The target is an FHA domain-containing protein from Inquilinus sp.

Target sequence: MGDRVQSIVIGRDERCDLIISSYFASRRHAVVEKRRDRFILTDESSNGTFVVPRQSAEIYLKRESLPLIGRGTISLGAAPGGDDAHTIDYAIGPPD

Starting nanobody, numbered sequentially along the chain: EVQLVESGGGLVQAGGSLRLSCVASGITSNLDNMAWYRQPPGNERDWVATILVVLAYYADSVKGRFTVSRDNAKNTLYLQMNSLEPEDTATYYCWDELRDIWGQGTLVTVSS

A model of the two together, with the target as the first chain:
Amino acid sequence: MGDRVQSIVIGRDERCDLIISSYFASRRHAVVEKRRDRFILTDESSNGTFVVPRQSAEIYLKRESLPLIGRGTISLGAAPGGDDAHTIDYAIGPPD
Amino acid sequence: EVQLVESGGGLVQAGGSLRLSCVASGITSNLDNMAWYRQPPGNERDWVATILVVLAYYADSVKGRFTVSRDNAKNTLYLQMNSLEPEDTATYYCWDELRDIWGQGTLVTVSS
């Protein structure tokens, strides 16, 4: 079951697995891949990807990869907290 | 056969909170691709929130107030609704995207 969802493609394109209607998002913006017991976020965009792990500083990815651990948010092409920020929550591991 | 049953709806004053549950029966795998929709009285069914494996995404109108979560051990999807407003009044439905199955709905009424 987890192997059928080996990757989640995020972007503006209607063929993405998660479609985000954001002006700053690329058609194919980022991919979250399951590799063994980890989820790896990879930015493939023009404007980059912002990750804010809970209780941690913001991380900016541009054509880079980041293992997702715990909980946090992902924003495509624009920093979170703006008027047009479309944030995606992630949650890995046991609940609080 | 998979069935989805929503519960937790009711009457609540503006500013209040409710937690909705969607219990799946007859399922043999995780609830990886699930969503909440709502249908306000006299209106079309609107998307509220989606959980996709480890990701969750929300309609702008509920972002920051609603939280979707899942307990695979109990085959249950949750929608925590905080800071409720009268415009949140609707029948709330859970949807299993992979199986294209809807629950019966649970009514939430938010009074001013």

Every structure and binding effect described here is a computational prediction, not a measurement.

## Round 1: S29L, L52Y, Y57F

With S29L in CDR1 and L52Y and Y57F in CDR2, the modelled interaction gets weaker. Tyr52 keeps leucine's contacts with target Ile8 and Asp17, and Phe57 keeps tyrosine's with target Leu18 and Ile20. Position 29 loses only a marginal touch on target Met1. The contacts do not explain the decline, and the starting design remains the template.

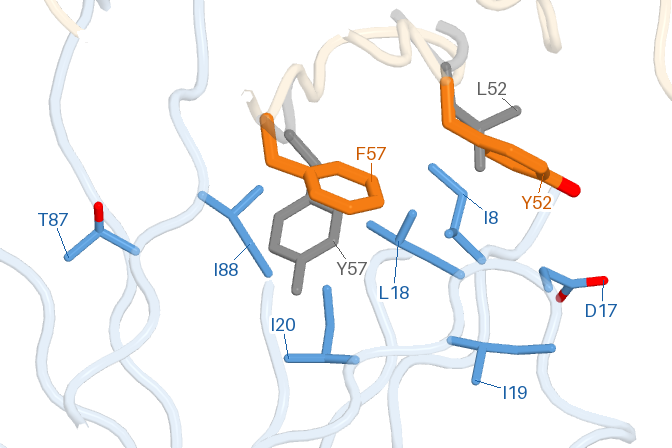
Y57F and L52Y near target Ile8, Asp17, Leu18 and Ile20, with old side chains gray, new ones orange and target residues blue. Here and below, any dashes link polar atoms that lie close in one sampled model; the text counts only contacts that most of the models share.

## Round 2: V54T, Y57K, Y58R

These CDR2 substitutions underperform badly in silico, leaving no reliable pose. In the template, Val54 rests against target Phe39 and Ile92 and forms a backbone hydrogen bond with Ala91, while Tyr58 only grazes target Asp89. Polar or charged groups may suit the greasy surroundings of positions 54 and 57 poorly, but no substitution is isolated.

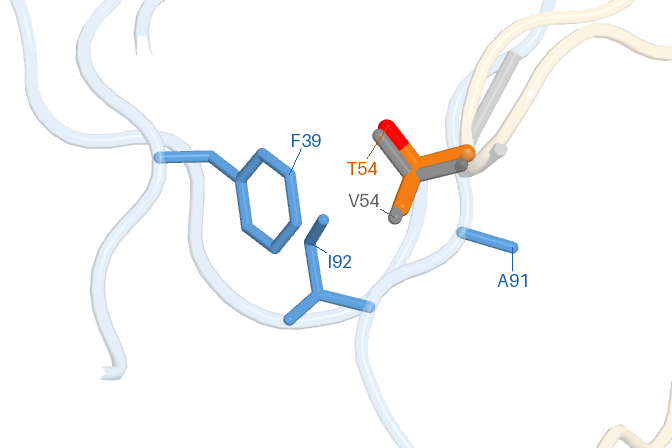
V54T beside target Phe39, Ala91 and Ile92.

## Round 3: L55W

L55W, in CDR2, makes the modelled interaction much weaker, and the complex can no longer be placed with confidence. Leu55 sits among target Ile8, Leu18, Ile88 and Tyr90, all on strands. The rigid indole is probably too large for this hydrophobic site.

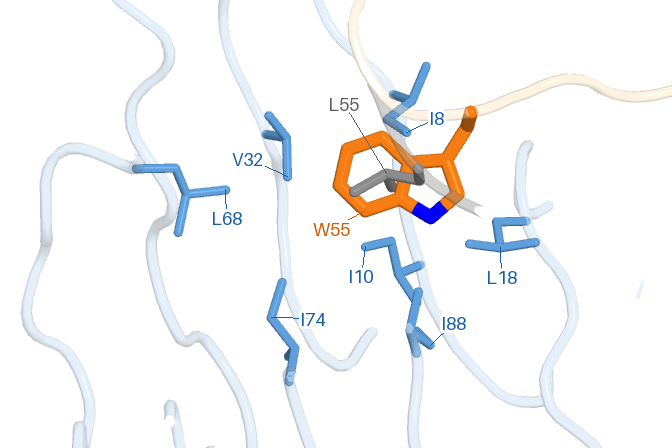
L55W among target Ile8, Ile10, Leu18, Val32 and Ile88.

## Round 4: Y57F

On its own, Y57F underperforms by a wide margin in silico and yields no dependable pose. It removes just the hydroxyl from the ring lying against target Leu18 and Ile20. The contacts offer no explanation, and Phe57 kept its place in round 1, so the size of this loss deserves caution.

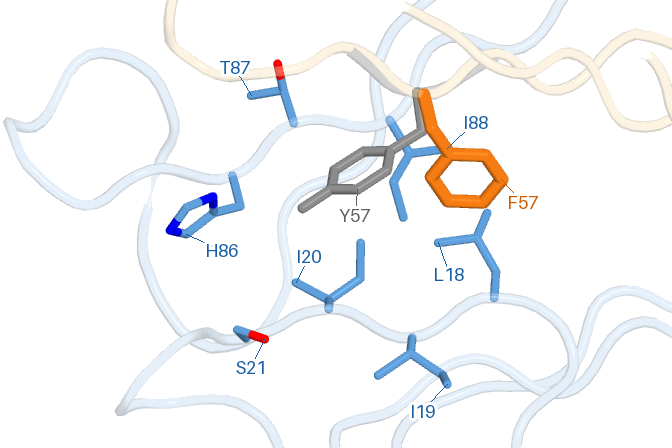
Y57F, laid onto the earlier design's pose, near target Leu18, Ile20, His86 and Ile88.

## Round 5: A56L

The modelled interaction gets stronger with A56L in CDR2. Alanine's backbone already hydrogen-bonds to that of target Asp89. Leucine keeps this bond and adds side-chain contact with the same residue, although binder Leu55 loses touch with target Tyr90. Covering more of the target strand plausibly accounts for the gain, and this design becomes the template.

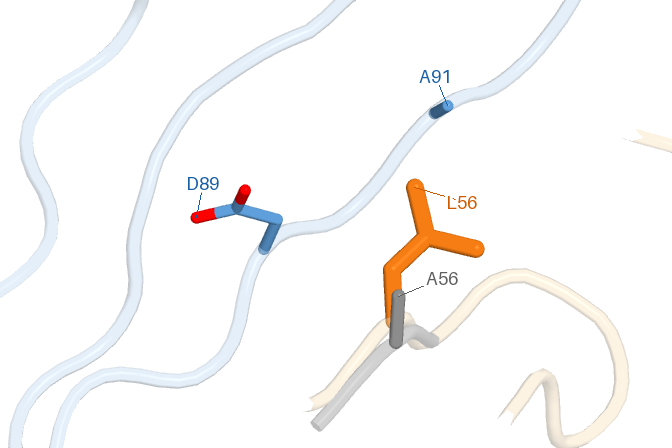
A56L alongside target Asp89 and Ala91.

## Round 6: Y57L

Y57L underperforms the new template in silico. Here Tyr57 contacts target Ile20 and Ile88 and hydrogen-bonds to His86. Leucine preserves the hydrophobic contacts but cannot make that bond, and the one between binder Lys63 and target Thr87 also disappears. Position 57 may prefer a ring with some polarity.

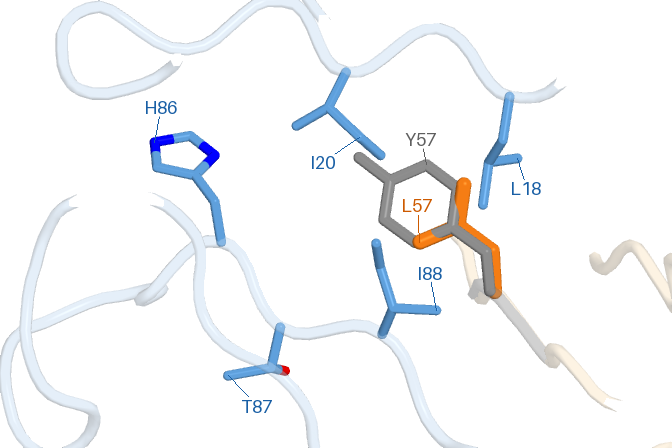
Y57L near target Ile20, His86, Thr87 and Ile88.

## Round 7: L52F, V54Q, Y58M

Together, these CDR2 substitutions leave the modelled interaction far weaker, with no trustworthy pose. Leu52 had been touching target Ile8, Asp17 and Leu18, while Tyr58 contributed little contact. Glutamine brings an amide to the nonpolar patch at target Phe39 and Ile92, a possible cost that cannot be separated from the others.

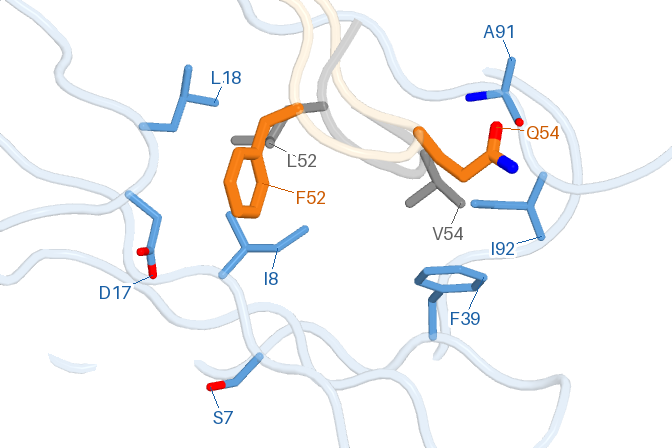
V54Q and L52F with target Ile8, Asp17, Leu18, Phe39 and Ile92.

## Round 8: V54W

V54W falls far short of the template in silico, and the prediction settles on no clear arrangement. Valine fits against target Phe39 and Ile92 while its backbone pairs with Ala91. Tryptophan is hydrophobic too, so its size and shape are the likely problem.

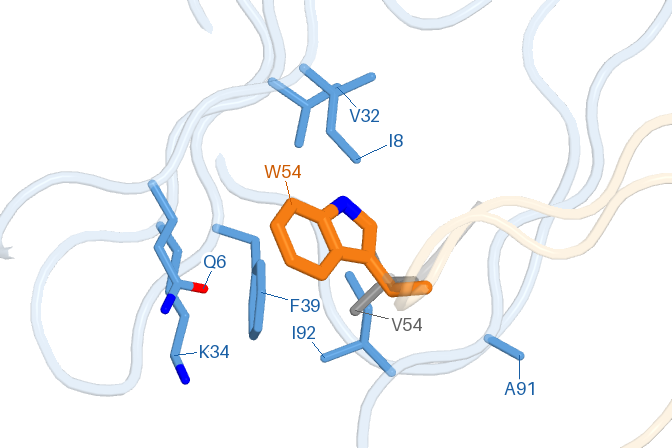
V54W near target Val32, Phe39, Ala91 and Ile92.

## Round 9: L31S, L52H, L56M

Combining L31S in CDR1 with L52H and L56M weakens the modelled interaction. Position 31 makes no lasting contact either way. His52 gains a hydrogen bond to the backbone of target Asp17 but gives up Leu18, while Met56 extends to target Tyr90 and Ala91. Binder Leu55 trades target Val32 for Tyr90. The added contacts bring no net benefit, perhaps because histidine covers the hydrophobic surface less well.

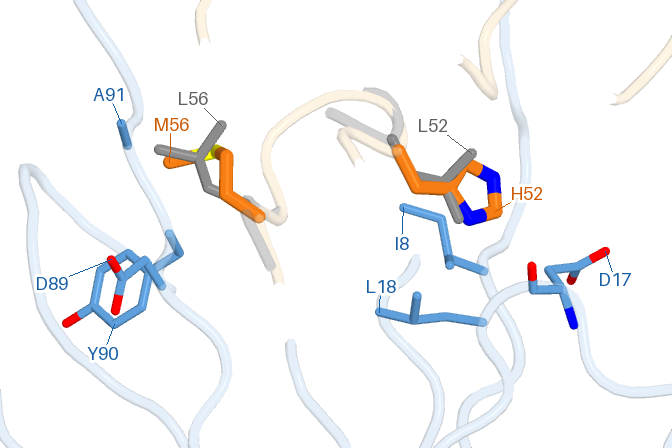
L56M and L52H with target Asp17, Leu18, Asp89, Tyr90 and Ala91.

## Round 10: V53F, L56H, Y57L, Y58H

This CDR2 variant strongly underperforms in silico. Phe53 reaches beyond valine's target partners, Ile8 and Phe39, to Gln6, Val32 and Lys34. His56 keeps the backbone pairing, and His58 stays peripheral. However, Leu57 lacks tyrosine's contacts with target Ile20 and His86, Leu52 loses target Asp17, and Leu55 loses target Ile8. The larger residue at 53 may displace the loop, though Y57L was already unfavorable alone.

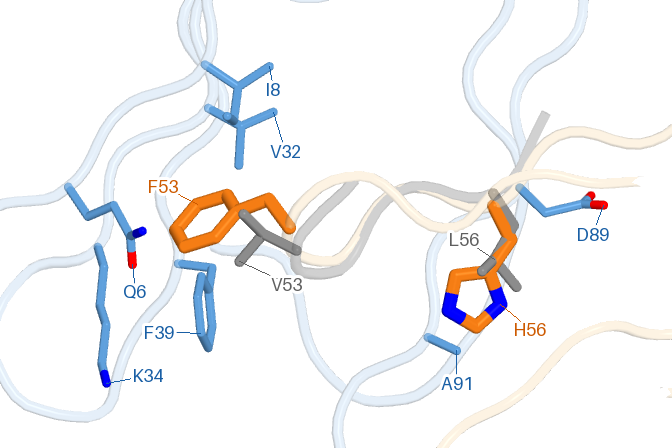
V53F and L56H with target Gln6, Ile8, Val32, Lys34, Phe39 and Asp89.

## Round 11: S29D, V54I, Y57H

The design carrying S29D, V54I and Y57H outperforms the template in silico and replaces it. Ile54 retains valine's contacts and also reaches target Val32. His57 keeps only target Ile20, binder Lys63 shifts its hydrogen bond from target Thr87 to the backbone of Asp84, and Asp29 makes no steady contact.

Isoleucine's extra carbon may fill the site better, but its share of the gain is unknown. Tyrosine's bond to target His86 is evidently dispensable in this combination.

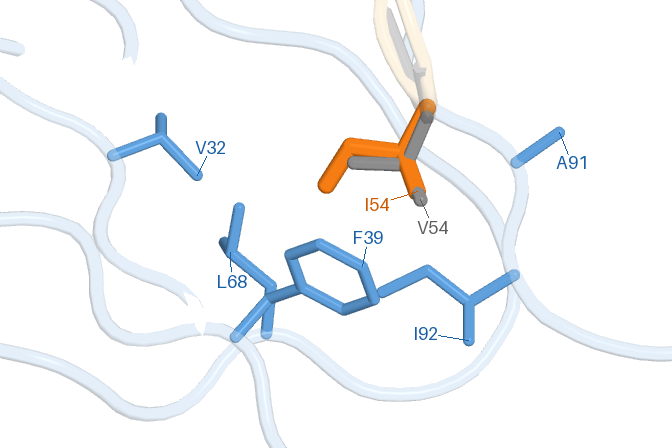
V54I among target Val32, Phe39, Ala91 and Ile92.

## Round 12: L55Y

With L55Y, the modelled interaction weakens sharply and no credible pose remains. Leucine in this template is surrounded by target Ile8, Ile10, Leu18, Val32 and Ile88. As with tryptophan, a large aromatic side chain probably does not fit, and the hydroxyl would find little to bond with.

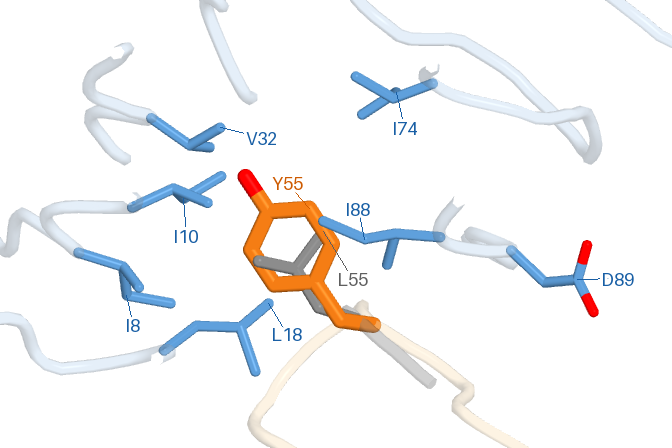
L55Y among target Ile8, Ile10, Leu18, Val32 and Ile88.

## Round 13: L31S, L56M, E97K, D100N

Pairing L31S and L56M with the CDR3 substitutions E97K and D100N strengthens the modelled interaction, and all are carried forward. Met56 keeps its backbone bond to target Asp89 and again adds Tyr90 and Ala91. Binder Asp32 gains target Val5, while Leu55 loses target Val32. Ser31 and Asn100 stay out of steady contact, and Lys97 just brushes target Asp17.

Methionine's reach and reduced negative charge near an acidic target residue could both help. L31S and L56M also appeared in round 9, which casts suspicion on His52 there, although the templates differ.

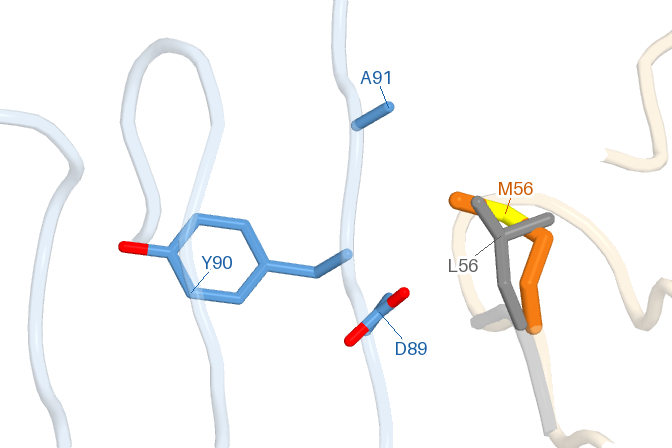
L56M along target Asp89, Tyr90 and Ala91.

## Round 14: T50W

T50W, in CDR2, underperforms in silico. Threonine only skims target Leu18, whereas tryptophan lies firmly against it. No lost contact accounts for the result, so touching more of the target is not enough.

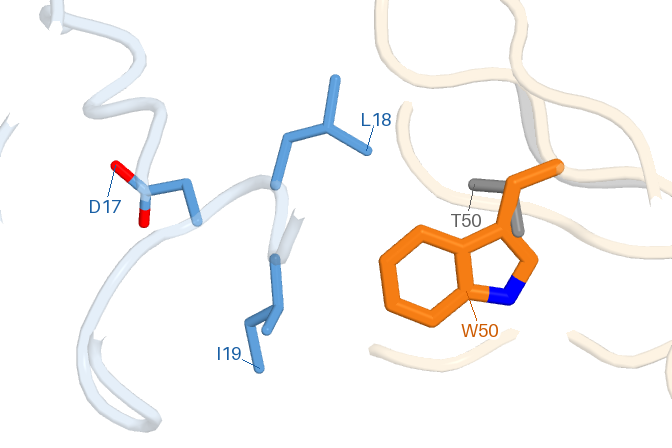
T50W beside target Asp17, Leu18 and Ile19.

## Round 15: D29N, L52D, V53S, I54Q

The modelled interaction becomes much weaker with this set. Asp52 keeps target Ile8 but loses Leu18 and the like-charged Asp17. Ser53 gives up target Val5 and Phe39 and scarcely reaches Ile8. Gln54 holds isoleucine's contacts, and Asn29 remains uninvolved. A few new contacts, including a hydrogen bond from binder Asn33 to the target Asp17 backbone, apparently cannot offset the lost hydrophobic coverage.

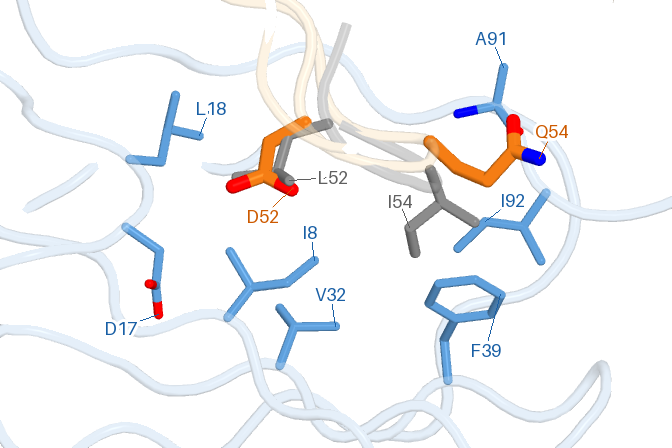
I54Q and L52D with target Ile8, Asp17, Leu18, Phe39 and Ile92.

## Round 16: I54L, L55Q, H57K

These CDR2 substitutions perform far below the template in silico, with no well-defined pose. Burying glutamine among target Ile8, Ile10, Leu18 and Ile88 is a likely penalty. The altered branching at 54 and a charge beside target Ile20 may also matter.

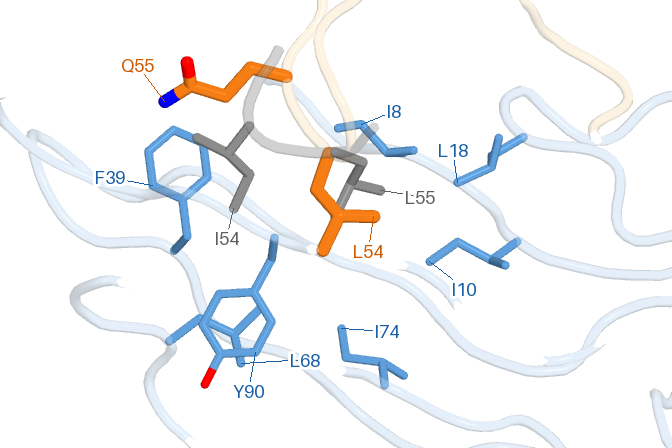
I54L and L55Q with target Ile8, Ile10, Leu18 and Phe39.

## What the predictions favor

The best design comes from round 13. It far outperforms the start in silico, has a confidently predicted interface, and carries S29D, L31S, V54I, A56M, Y57H, E97K and D100N.

Final sequence: EVQLVESGGGLVQAGGSLRLSCVASGITDNSDNMAWYRQPPGNERDWVATILVILMHYADSVKGRFTVSRDNAKNTLYLQMNSLEPEDTATYYCWDKLRNIWGQGTLVTVSS

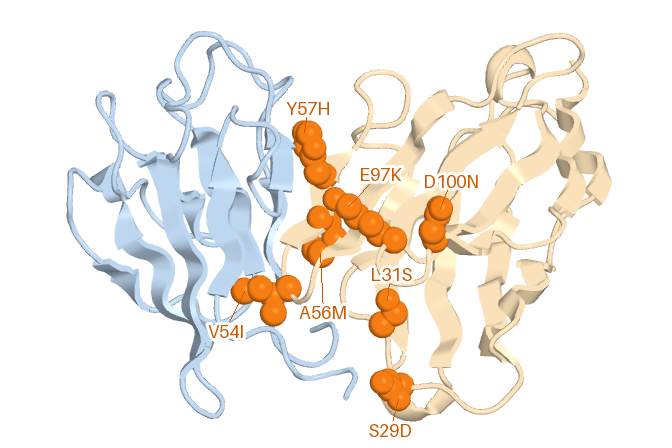
The final complex, with the target pale blue, the binder pale orange and side chains that differ from the start as orange spheres.

The predictions favor a CDR2 that pairs its backbone at positions 54 and 56 with target Ala91 and Asp89 while laying aliphatic side chains on the hydrophobic strands. They support leucine at 55 against target Ile8, Ile10, Leu18 and Ile88, and isoleucine or valine at 54 against target Phe39 and Ile92. Leu52 and Val53 complete this patch, though neither is tested alone.

Position 56 favors a longer nonpolar side chain, leucine or methionine. At 57, beside target Ile20, the leading designs carry tyrosine or histidine. Framework residues Asp60 and Lys63 add contacts with the target loop spanning Asp84 to Thr87. Binder Asp32 lies near the like-charged target Asp3, with an untested effect.

The clearest things to avoid are large aromatics at 54 and 55, tryptophan at 50, and phenylalanine or leucine at 57. Polar substitutions across 52 to 55 also look unfavorable, although that evidence comes only from combinations.